# Reading a nanobody interface with KhpA

An arginine projects from a helix of KhpA, an RNA-binding protein from unclassified Candidatus Dependentiae, with hydrophobic side chains and an exposed strand nearby. The binder facing this site is a nanobody. Nothing here is measured: all structures and binding effects are computational predictions.

Target sequence: MIKDLVEYTIKKIVEEPEKVSVIETQEGKRIVLEVRVASVDVGKVIGKEGRTIKALRNMVSALSEKDSEFLLDVVEAK

Starting nanobody: QVQLQESGGGLVQAGGSLRLSCAASGSIIAPLATDWDRQAPGKQRELVATIFSDGATEYADSVKGRFTISRDNAKNTVYLQMNSLKPEDTAVYYCNADLLIGPRTILMYWGQGTQVTVSS

In silico complex, binder last:
């Protein structure tokens, strides 16, 4: 599943992998992947100049079905 | 609420130019990467251009030298200048962006799309 790959990838780049979770919701044609990470790790997911989060979006896009819309959101785990 | 609104699409003759706009509205701390994608009927969505928060740009080979992505930070607007348009550029063009809307909150947004039609 795309969700599991995103979760696996993020756990490899963050300082607190035990706080990583990815929640998938379907909203019509739109798939929302909400990535939750520790506050110290938000910057690692963004990456320099947004390059890491862009690479994650590209990965999701490449694995998505042709007519799927997706959102990749990143929030602090509470 | 935060929204992306595309504009600037339309009908143009081959060889012509259009400028698309992607305006971000609402409470936004900073834009990160912003893309223009396009999708022609029955075809897979194609990444056309990206602008990063430092102003670096990347383009699909099919549009290099003809299209320019740029940003006006004062207006929270990203542009796609499309020159030397060809019939194969006909598509719905979408902007999408990662927007920092809180200190540790990044949400991704898609615009609704704007139609570009290039007649021969």
């Amino acid at each position: 599943m795309i969700k599991d790959l995103v979760e696996y990838t993020i756990k490899k780049i963050v300082e607190e992998p035990e706080k990583v979770s990815v929640i998938e919701t379907q909203e019509g044609k739109r798939i929302v992947l909400e990535v939750r990470v520790a506050s110290v790790d938000v910057g690692k997911v963004i990456g320099k100049e947004g390059r890491t989060i862009k690479a994650l979006r590209n990965m999701v896009s490449a694995l998505s079905e042709k007519d799927s819309e997706f959102l990749l959101d990143v929030v602090e785990a509470k | 609420q935060v929204q992306l609104q595309e504009s600037g699409g339309g009908l143009v003759q081959a060889g012509g130019s259009l400028r698309l706009s992607c305006a971000a509205s609402g409470s936004i701390i900073a834009p990160l990467a912003t893309d223009w994608d396009r999708q022609a009927p029955g075809k897979q969505r194609e990444l056309v251009a990206t602008i990063f928060s430092d102003g670096a740009t990347e383009y699909a080979d099919s549009v290099k030298g003809r299209f320019t992505i740029s940003r006006d930070n004062a207006k929270n607007t990203v542009y796609l200048q499309m020159n030397s348009l060809k019939p194969e550029d006909t598509a719905v063009y979408y902007c999408n962006a990662d927007l920092l809307i809180g200190p540790r909150t990044i949400l991704m947004y898609w615009g609704q799309g704007t139609q570009v039609t290039v007649s021969s």

Numbering runs sequentially along each chain, without an antibody numbering scheme. Each variant is built on, and compared with, the best design so far, called the current lead. Every swap is in the binder.

## 1. Arg104Tyr and Ile106Leu

In CDR3, Arg104 rests against the target's Ser39, Val42 and Glu76, and Ile106 against its Ile46, Ile53 and Val74. Their backbones hydrogen-bond to Glu76 and Val74, respectively. Judge the Arg104Tyr, Ile106Leu variant: does predicted binding drop?

No, it climbs, and both swaps carry forward. The new residues keep the same partners, while the binder's Leu32 loses touch with Ile46. A better hydrophobic fit is plausible, but neither swap can be credited alone.

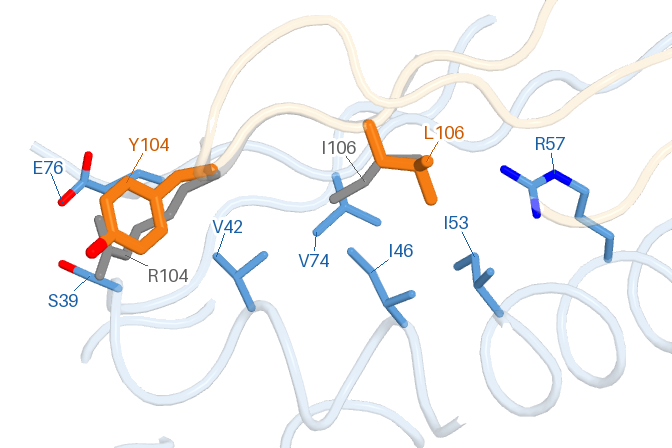
Arg104Tyr and Ile106Leu near Ser39, Val42, Ile46, Ile53, Val74 and Glu76, with old side chains gray, new ones orange and target residues blue. Here and below, any dashes link polar atoms that lie close in one sampled model; the description keeps to bonds found in a majority of the models.

## 2. Asp35Gln and Tyr104Phe

Asp35, in CDR1, forms a salt bridge with the target's Lys54, while Tyr104 lies against Ser39, Val42 and Glu76. Is this variant predicted to be a stronger binder than the current lead?

No, weaker. Phe104 keeps the tyrosine's contacts, but Gln35 offers Lys54 a neutral hydrogen bond in place of the salt bridge. The lost charge is the likelier cause, though the swaps come together.

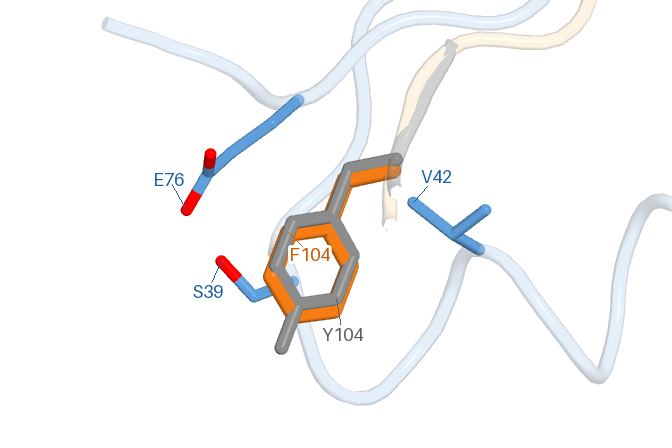
Tyr104Phe beside the target's Ser39, Val42 and Glu76.

## 3. Leu106Asn

Leu106 nestles among the target's Ile46, Ile53 and Val74. Does Leu106Asn leave predicted binding intact?

No, it impairs binding. Asn106 keeps the backbone bond to Val74, but of the three packing partners only Ile46 remains. The binder's Asp98 gains contact with Ile53 and Arg57, evidently without making up the loss. A polar amide probably suits this hydrophobic patch poorly.

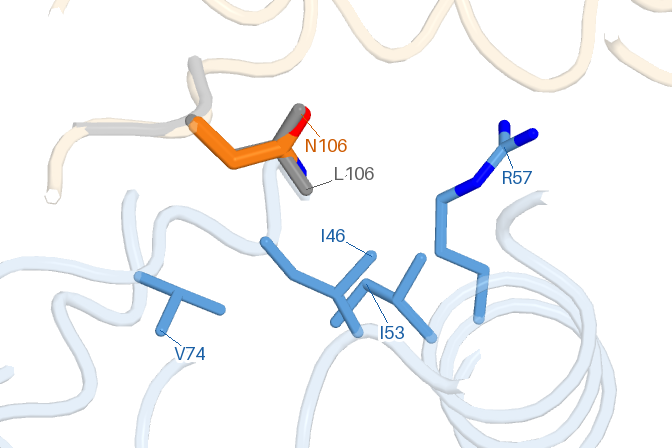
Leu106Asn with the target's Ile46, Ile53, Arg57 and Val74.

## 4. Asp35Tyr and Leu107Asn

Asp35 pairs with the target's Lys54, and Leu107, in CDR3, leans on Asp73 in the target's strand. With both swaps made, does modelled binding drop?

Yes, it drops. Tyr35 lies against Lys54 and Arg57, Asn107 still touches Asp73, and the binder's Glu58 picks up a salt bridge to Lys54. The ring may be a poor substitute for a negative charge, although Asn107 could share the blame.

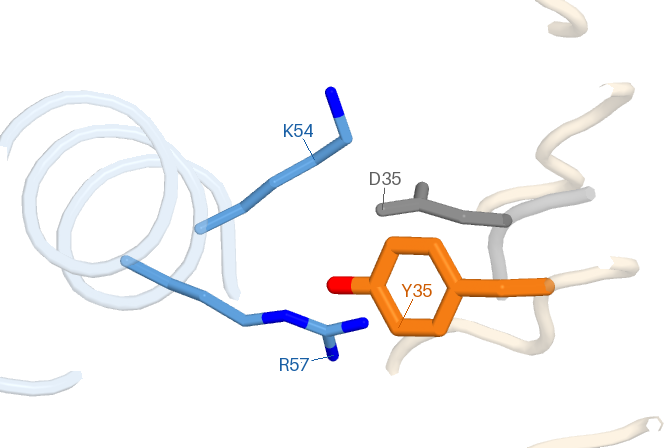
Asp35Tyr next to the target's Lys54 and Arg57.

## 5. Thr105Asp

Thr105, in CDR3, only grazes the target's Val74 and Val75. Is the Thr105Asp variant expected to bind more strongly than the current lead?

No, more weakly. Asp105 settles against Val75, a side chain that cannot balance its charge. Partly burying a carboxylate on a strand that already carries Asp73 and Glu76 may cost more than the added contact returns.

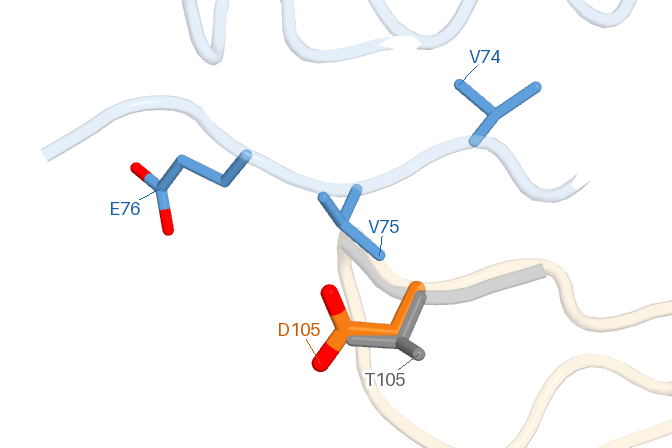
Thr105Asp alongside the target's Val74, Val75 and Glu76.

## 6. Tyr104Phe and Leu107Tyr

Tyr104 covers the target's Ser39, Val42 and Glu76, and Leu107 touches Asp73. Do Tyr104Phe and Leu107Tyr leave computed binding intact?

Yes, essentially untouched, so the current lead stays. Both new rings keep their predecessors' partners. The hydroxyl at 104 appears dispensable, which strengthens the suspicion that Asp35Gln causes the decline in variant 2.

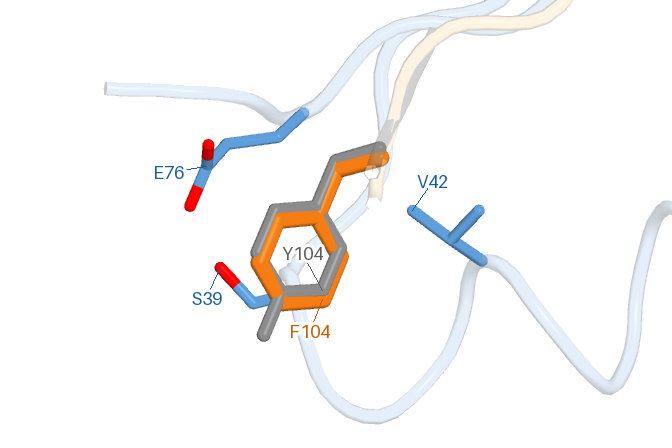
Tyr104Phe near the target's Ser39, Val42 and Glu76.

## 7. Thr50Trp and Leu106Ile

Thr50, in CDR2, just brushes the target's Lys54, while Leu106 contacts Ile46, Ile53 and Val74. Judge the Thr50Trp, Leu106Ile variant: does predicted binding fall?

Yes, it falls. Trp50 presses against Lys54, and Ile106 keeps the leucine's partners. The binder's Leu32, Ser53 and Asp98 also gain contacts, with Ile46, the Glu49 backbone and Arg57, respectively. These gains do not explain the decline, and either swap could be responsible.

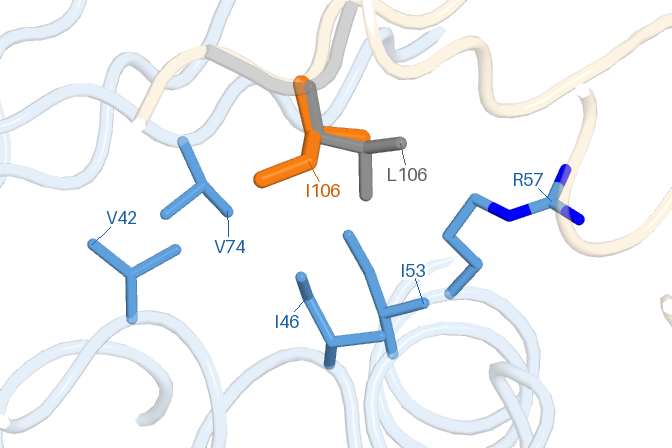
Leu106Ile among the target's Val42, Ile46, Ile53, Arg57 and Val74.

## 8. Phe52Asp

The ring of Phe52, in CDR2, lies against the target's helical Arg51 and Lys54. Is the Phe52Asp variant a stronger predicted binder than the current lead?

No, weaker. Asp52 makes a salt bridge with Arg51 but gives up the packing on both residues, while the framework's Arg45 gains contact with the target's Glu69. Arginine and lysine have long nonpolar stems, and covering them seems worth more here than an extra ion pair.

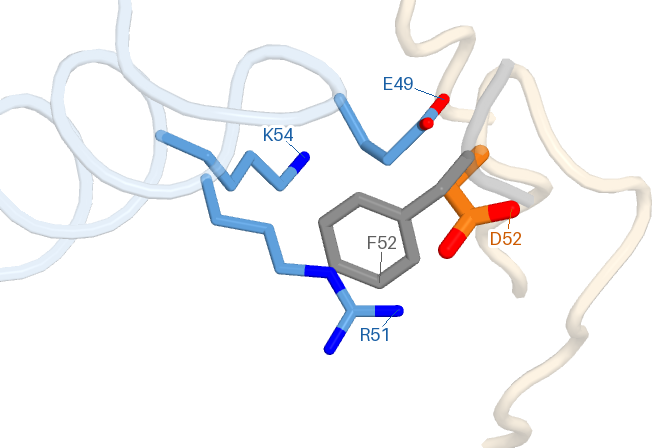
Phe52Asp with the target's Glu49, Arg51 and Lys54.

## 9. Leu107Tyr

Leu107 rests on the target's Asp73. Does Leu107Tyr, on its own, leave modelled binding intact?

Yes, it is essentially unchanged, and leucine stays. Tyr107 touches Asp73 and reaches Val75 too, without evident benefit. Side chains alternate direction along a strand, so this one probably points away from the patch that holds residue 106 and has room to vary.

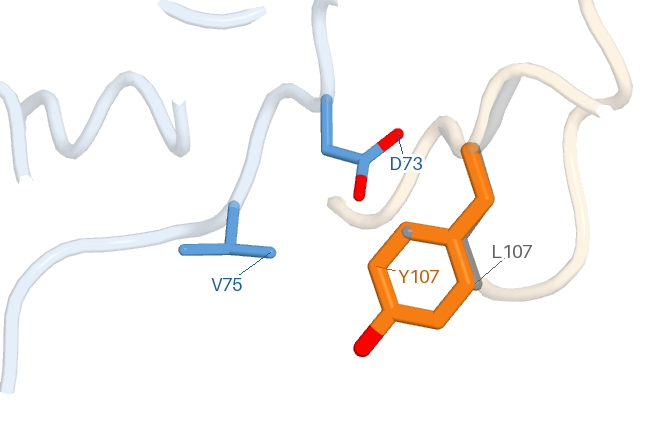
Leu107Tyr beside the target's Asp73 and Val75.

## 10. Asp35Val

Asp35 sits against the target's Lys54, pairing with its positive charge. Judge the Asp35Val variant: does computed binding drop?

Yes, it drops. Val35 has no charge and makes only glancing contact with Lys54. This single swap isolates position 35 and supports the inference that its carboxylate matters.

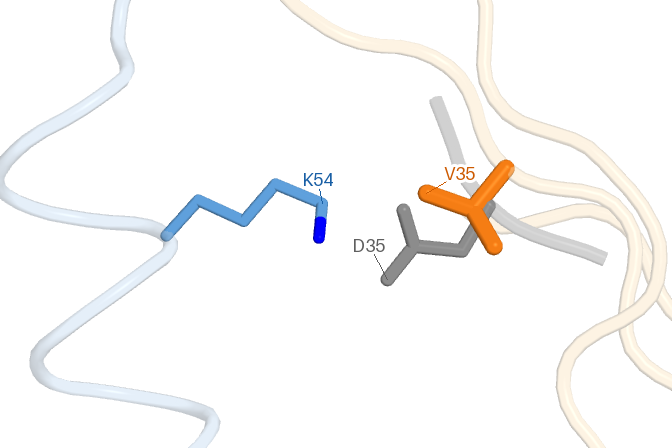
Asp35Val facing the target's Lys54.

## 11. Met108Asn

Met108, in CDR3, touches the target's Arg57 and Leu71, and its backbone hydrogen-bonds to Asp73. Is the Met108Asn variant predicted to bind more strongly than the current lead?

Yes, more strongly, and it becomes the current lead. Asn108 leaves Arg57, lies against Leu71 and Leu72, keeps the Asp73 bond and adds a hydrogen bond to the Leu72 backbone. In the framework, Arg45 gains contact with the target's Glu69, and Trp110 bonds to the backbone of its Phe70. A short amide likely helps by satisfying an exposed backbone group at the strand's edge, which methionine's side chain does poorly.

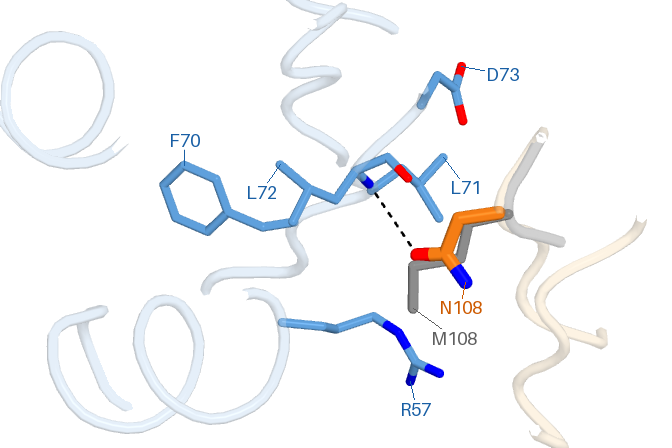
Met108Asn with the target's Arg57, Phe70, Leu71, Leu72 and Asp73.

## 12. Pro31Ile and Leu32Ile

In CDR1, Pro31 has no lasting contact with the target, and Leu32 touches the target's loop residue Gly50. Do Pro31Ile and Leu32Ile leave predicted binding intact?

Yes, and they improve it, so both carry forward. Ile31 still lacks a steady partner, and Ile32 only skims Ile46, Glu49, Gly50 and Ile53. Elsewhere, the binder's Ser53 gains packing and a backbone-to-backbone bond with Glu49, and Asp98 meets Ile53. Its Ala33 loses Lys54, and its Asn96 loses a bond to Arg57. The benefit may come indirectly from resettled loops, and cannot be assigned to either swap.

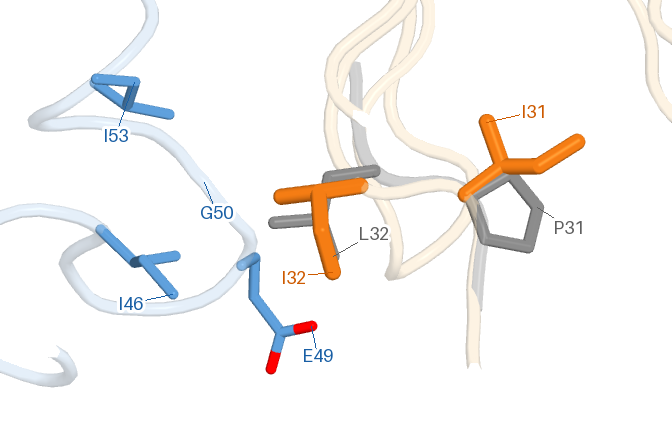
Pro31Ile and Leu32Ile near the target's Ile46, Glu49, Gly50 and Ile53.

## 13. Phe52Trp and Asn108Arg

Phe52 covers the target's Arg51 and Lys54, while Asn108 lies along Leu71 and Leu72, hydrogen-bonding to Leu72 and Asp73. Judge this variant: does modelled binding drop?

Yes, sharply, and the binder shifts position. Trp52 keeps both partners, but Arg108 leaves the strand, bonds to the target's Asn58 and Ser61, and sits near the positive Lys54 and Arg57. Other contacts rearrange, including loss of the salt bridge from the binder's Arg45 to Glu69. Repulsion and lost strand bonds are plausible causes, though Trp52 may contribute.

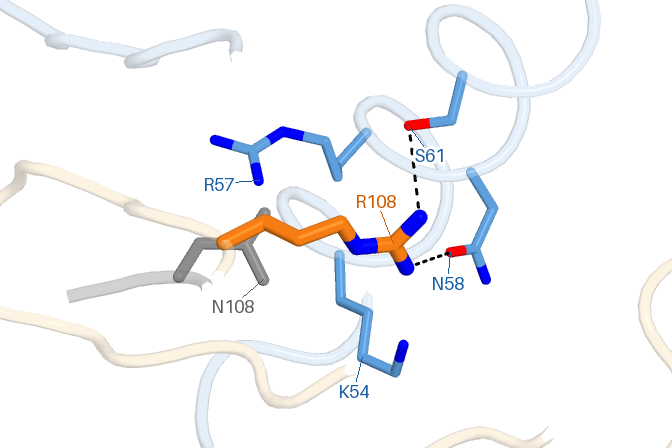
Asn108Arg with the target's Lys54, Arg57, Asn58 and Ser61, the old binder laid onto the new pose.

## 14. Tyr104Glu

Tyr104 lies against the target's Ser39, Val42 and Glu76, sharing a backbone bond with the last. Is the Tyr104Glu variant expected to be a stronger binder than the current lead?

No, equivalent, and tyrosine stays. Glu104 preserves all these contacts, despite bringing a negative charge near Glu76. The backbone bond and general packing seem to matter more here than a ring does.

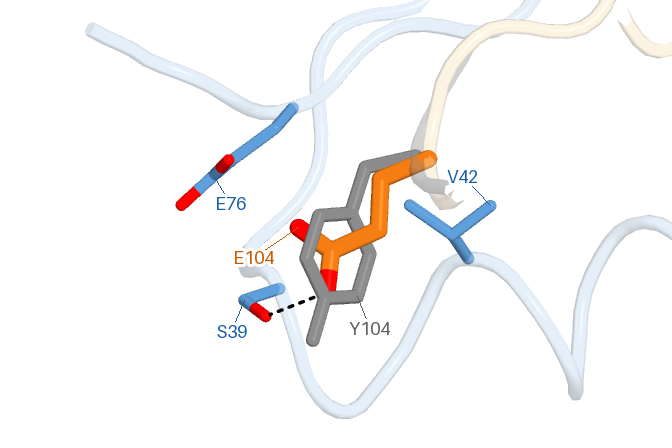
Tyr104Glu beside the target's Ser39, Val42 and Glu76.

## 15. Leu107Phe

Leu107 still has the target's Asp73 as its partner. Does Leu107Phe leave computed binding intact?

Yes, essentially untouched, and the current lead is kept. Phe107 rests on Asp73 as leucine does. As with tyrosine, the extra bulk apparently finds no pocket to fill.

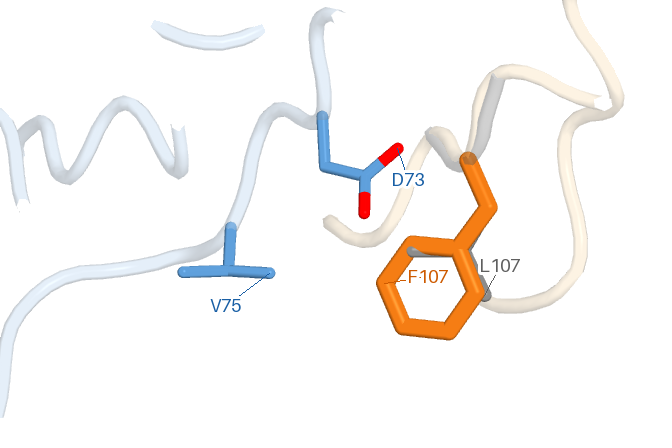
Leu107Phe near the target's Asp73 and Val75.

## 16. Phe52His

Phe52 spans the target's Arg51 and Lys54. Judge the Phe52His variant: does predicted binding fall?

Yes, steeply. His52 keeps Arg51 and bonds to the Glu49 backbone, but loses Lys54. Its neighbor in the binder, Ser53, loses its packing against Glu49 and its bonds to that residue's backbone. The smaller, more polar ring probably covers the helix less well and unsettles CDR2.

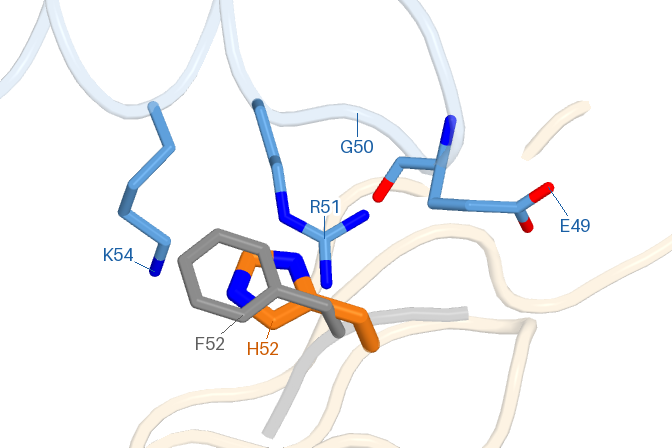
Phe52His with the target's Glu49, Gly50, Arg51 and Lys54.

## 17. Asp98Trp and Leu106Asp

Asp98, in CDR3, touches the target's Ile53 and forms a salt bridge with Arg57. Leu106 fills the patch of Ile46, Ile53 and Val74. Is this variant a stronger predicted binder than the current lead?

No, far weaker. The binder cannot be placed reliably, so no new contacts can be described. Removing Arg57's partner and putting a charge into a hydrophobic patch could each be costly, and their effects cannot be separated.

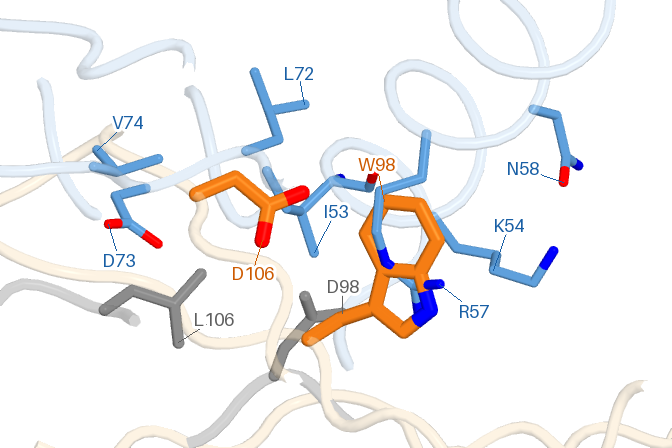
Asp98Trp and Leu106Asp, with the variant laid onto the earlier design's pose, near the target's Ile53, Lys54, Arg57 and Val74.

## 18. Leu106Ile and Asn108Met

Leu106 contacts the target's Ile46, Ile53 and Val74, while Asn108 follows Leu71 and Leu72 and bonds to Leu72 and Asp73. Do Leu106Ile and Asn108Met, both returns to starting residues, leave modelled binding intact?

No, they impair it. Ile106 keeps the same partners. Met108 spreads over Arg57, Phe70, Leu71 and Leu72, and the binder's Asn96 regains its bond to Arg57, but the hydrogen bond to the Leu72 backbone disappears. That loss fits variant 11 as an explanation, though Ile106 may also play a part.

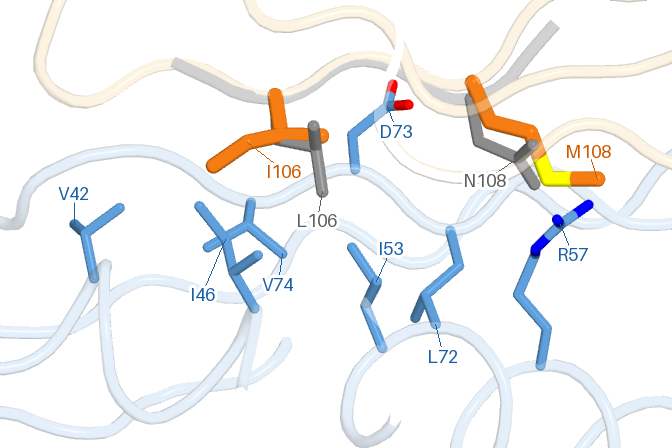
Leu106Ile and Asn108Met near the target's Ile46, Ile53, Arg57, Leu72, Asp73 and Val74.

## 19. Asp35Ile

In the current lead, Asp35 forms salt bridges with both Lys54 and Arg57 of the target. Judge the Asp35Ile variant: does computed binding drop?

Yes, by a wide margin. Ile35 touches Lys54 but can pair with neither charge, and the binder's Asp98 loses its packing against Arg57. Every variant with an uncharged residue at 35 fares worse, suggesting that this basic surface needs an acid opposite it.

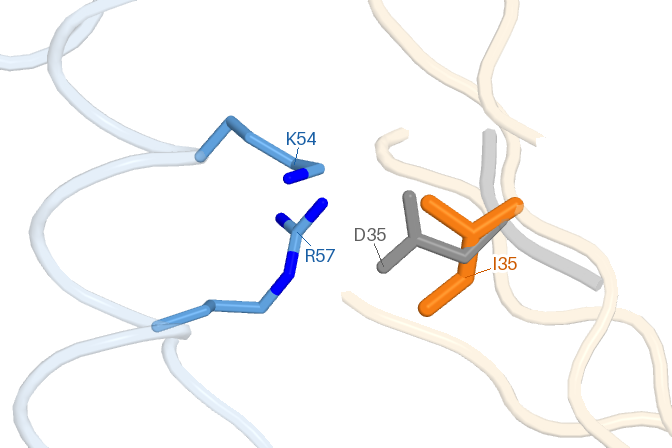
Asp35Ile facing the target's Lys54 and Arg57.

## What this target wants from a binder

The best design is variant 12, which carries Pro31Ile, Leu32Ile, Arg104Tyr, Ile106Leu and Met108Asn. It is predicted to bind far better than the starting nanobody, with a confidently modelled interface.

Final nanobody: QVQLQESGGGLVQAGGSLRLSCAASGSIIAIIATDWDRQAPGKQRELVATIFSDGATEYADSVKGRFTISRDNAKNTVYLQMNSLKPEDTAVYYCNADLLIGPYTLLNYWGQGTQVTVSS

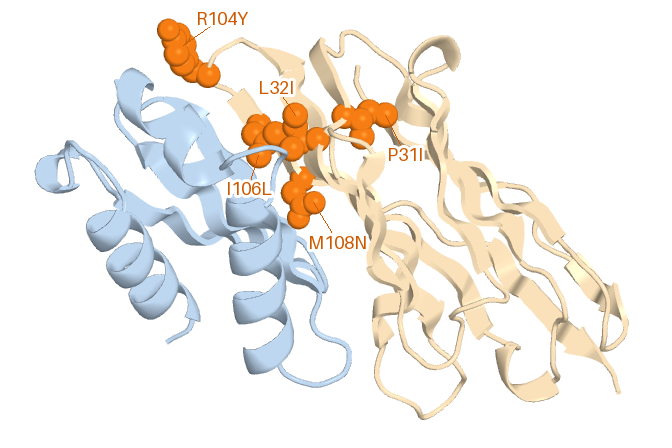
The final complex, with the target pale blue, the binder pale orange and side chains that differ from the start as orange spheres.

Against the target's basic helix, the predictions favor aspartate at binder position 35, pairing with Lys54 and Arg57, and phenylalanine at 52, covering Arg51 and Lys54. The binder's Asp98 also pairs with Arg57, though it is never changed alone. Its Ser53 and Asp54, both untested, hold the target's Glu49 loop, and Asp54 bridges to Arg51.

Along the target's strand, they favor CDR3 backbone bonds to Glu76, Val74 and Asp73, a hydrophobic residue such as leucine at 106 for the Ile46, Ile53 and Val74 patch, and asparagine at 108 to bond with the Leu72 backbone. Position 104 tolerates tyrosine, phenylalanine or glutamate, and 107 tolerates leucine or those aromatics. The isoleucines at 31 and 32 are supported only as a pair.

The predictions argue against removing the charge at 35, placing small polar residues at 52 or 106, putting aspartate at 105 and, less certainly, bringing arginine to 108 beside the target's own positive charges.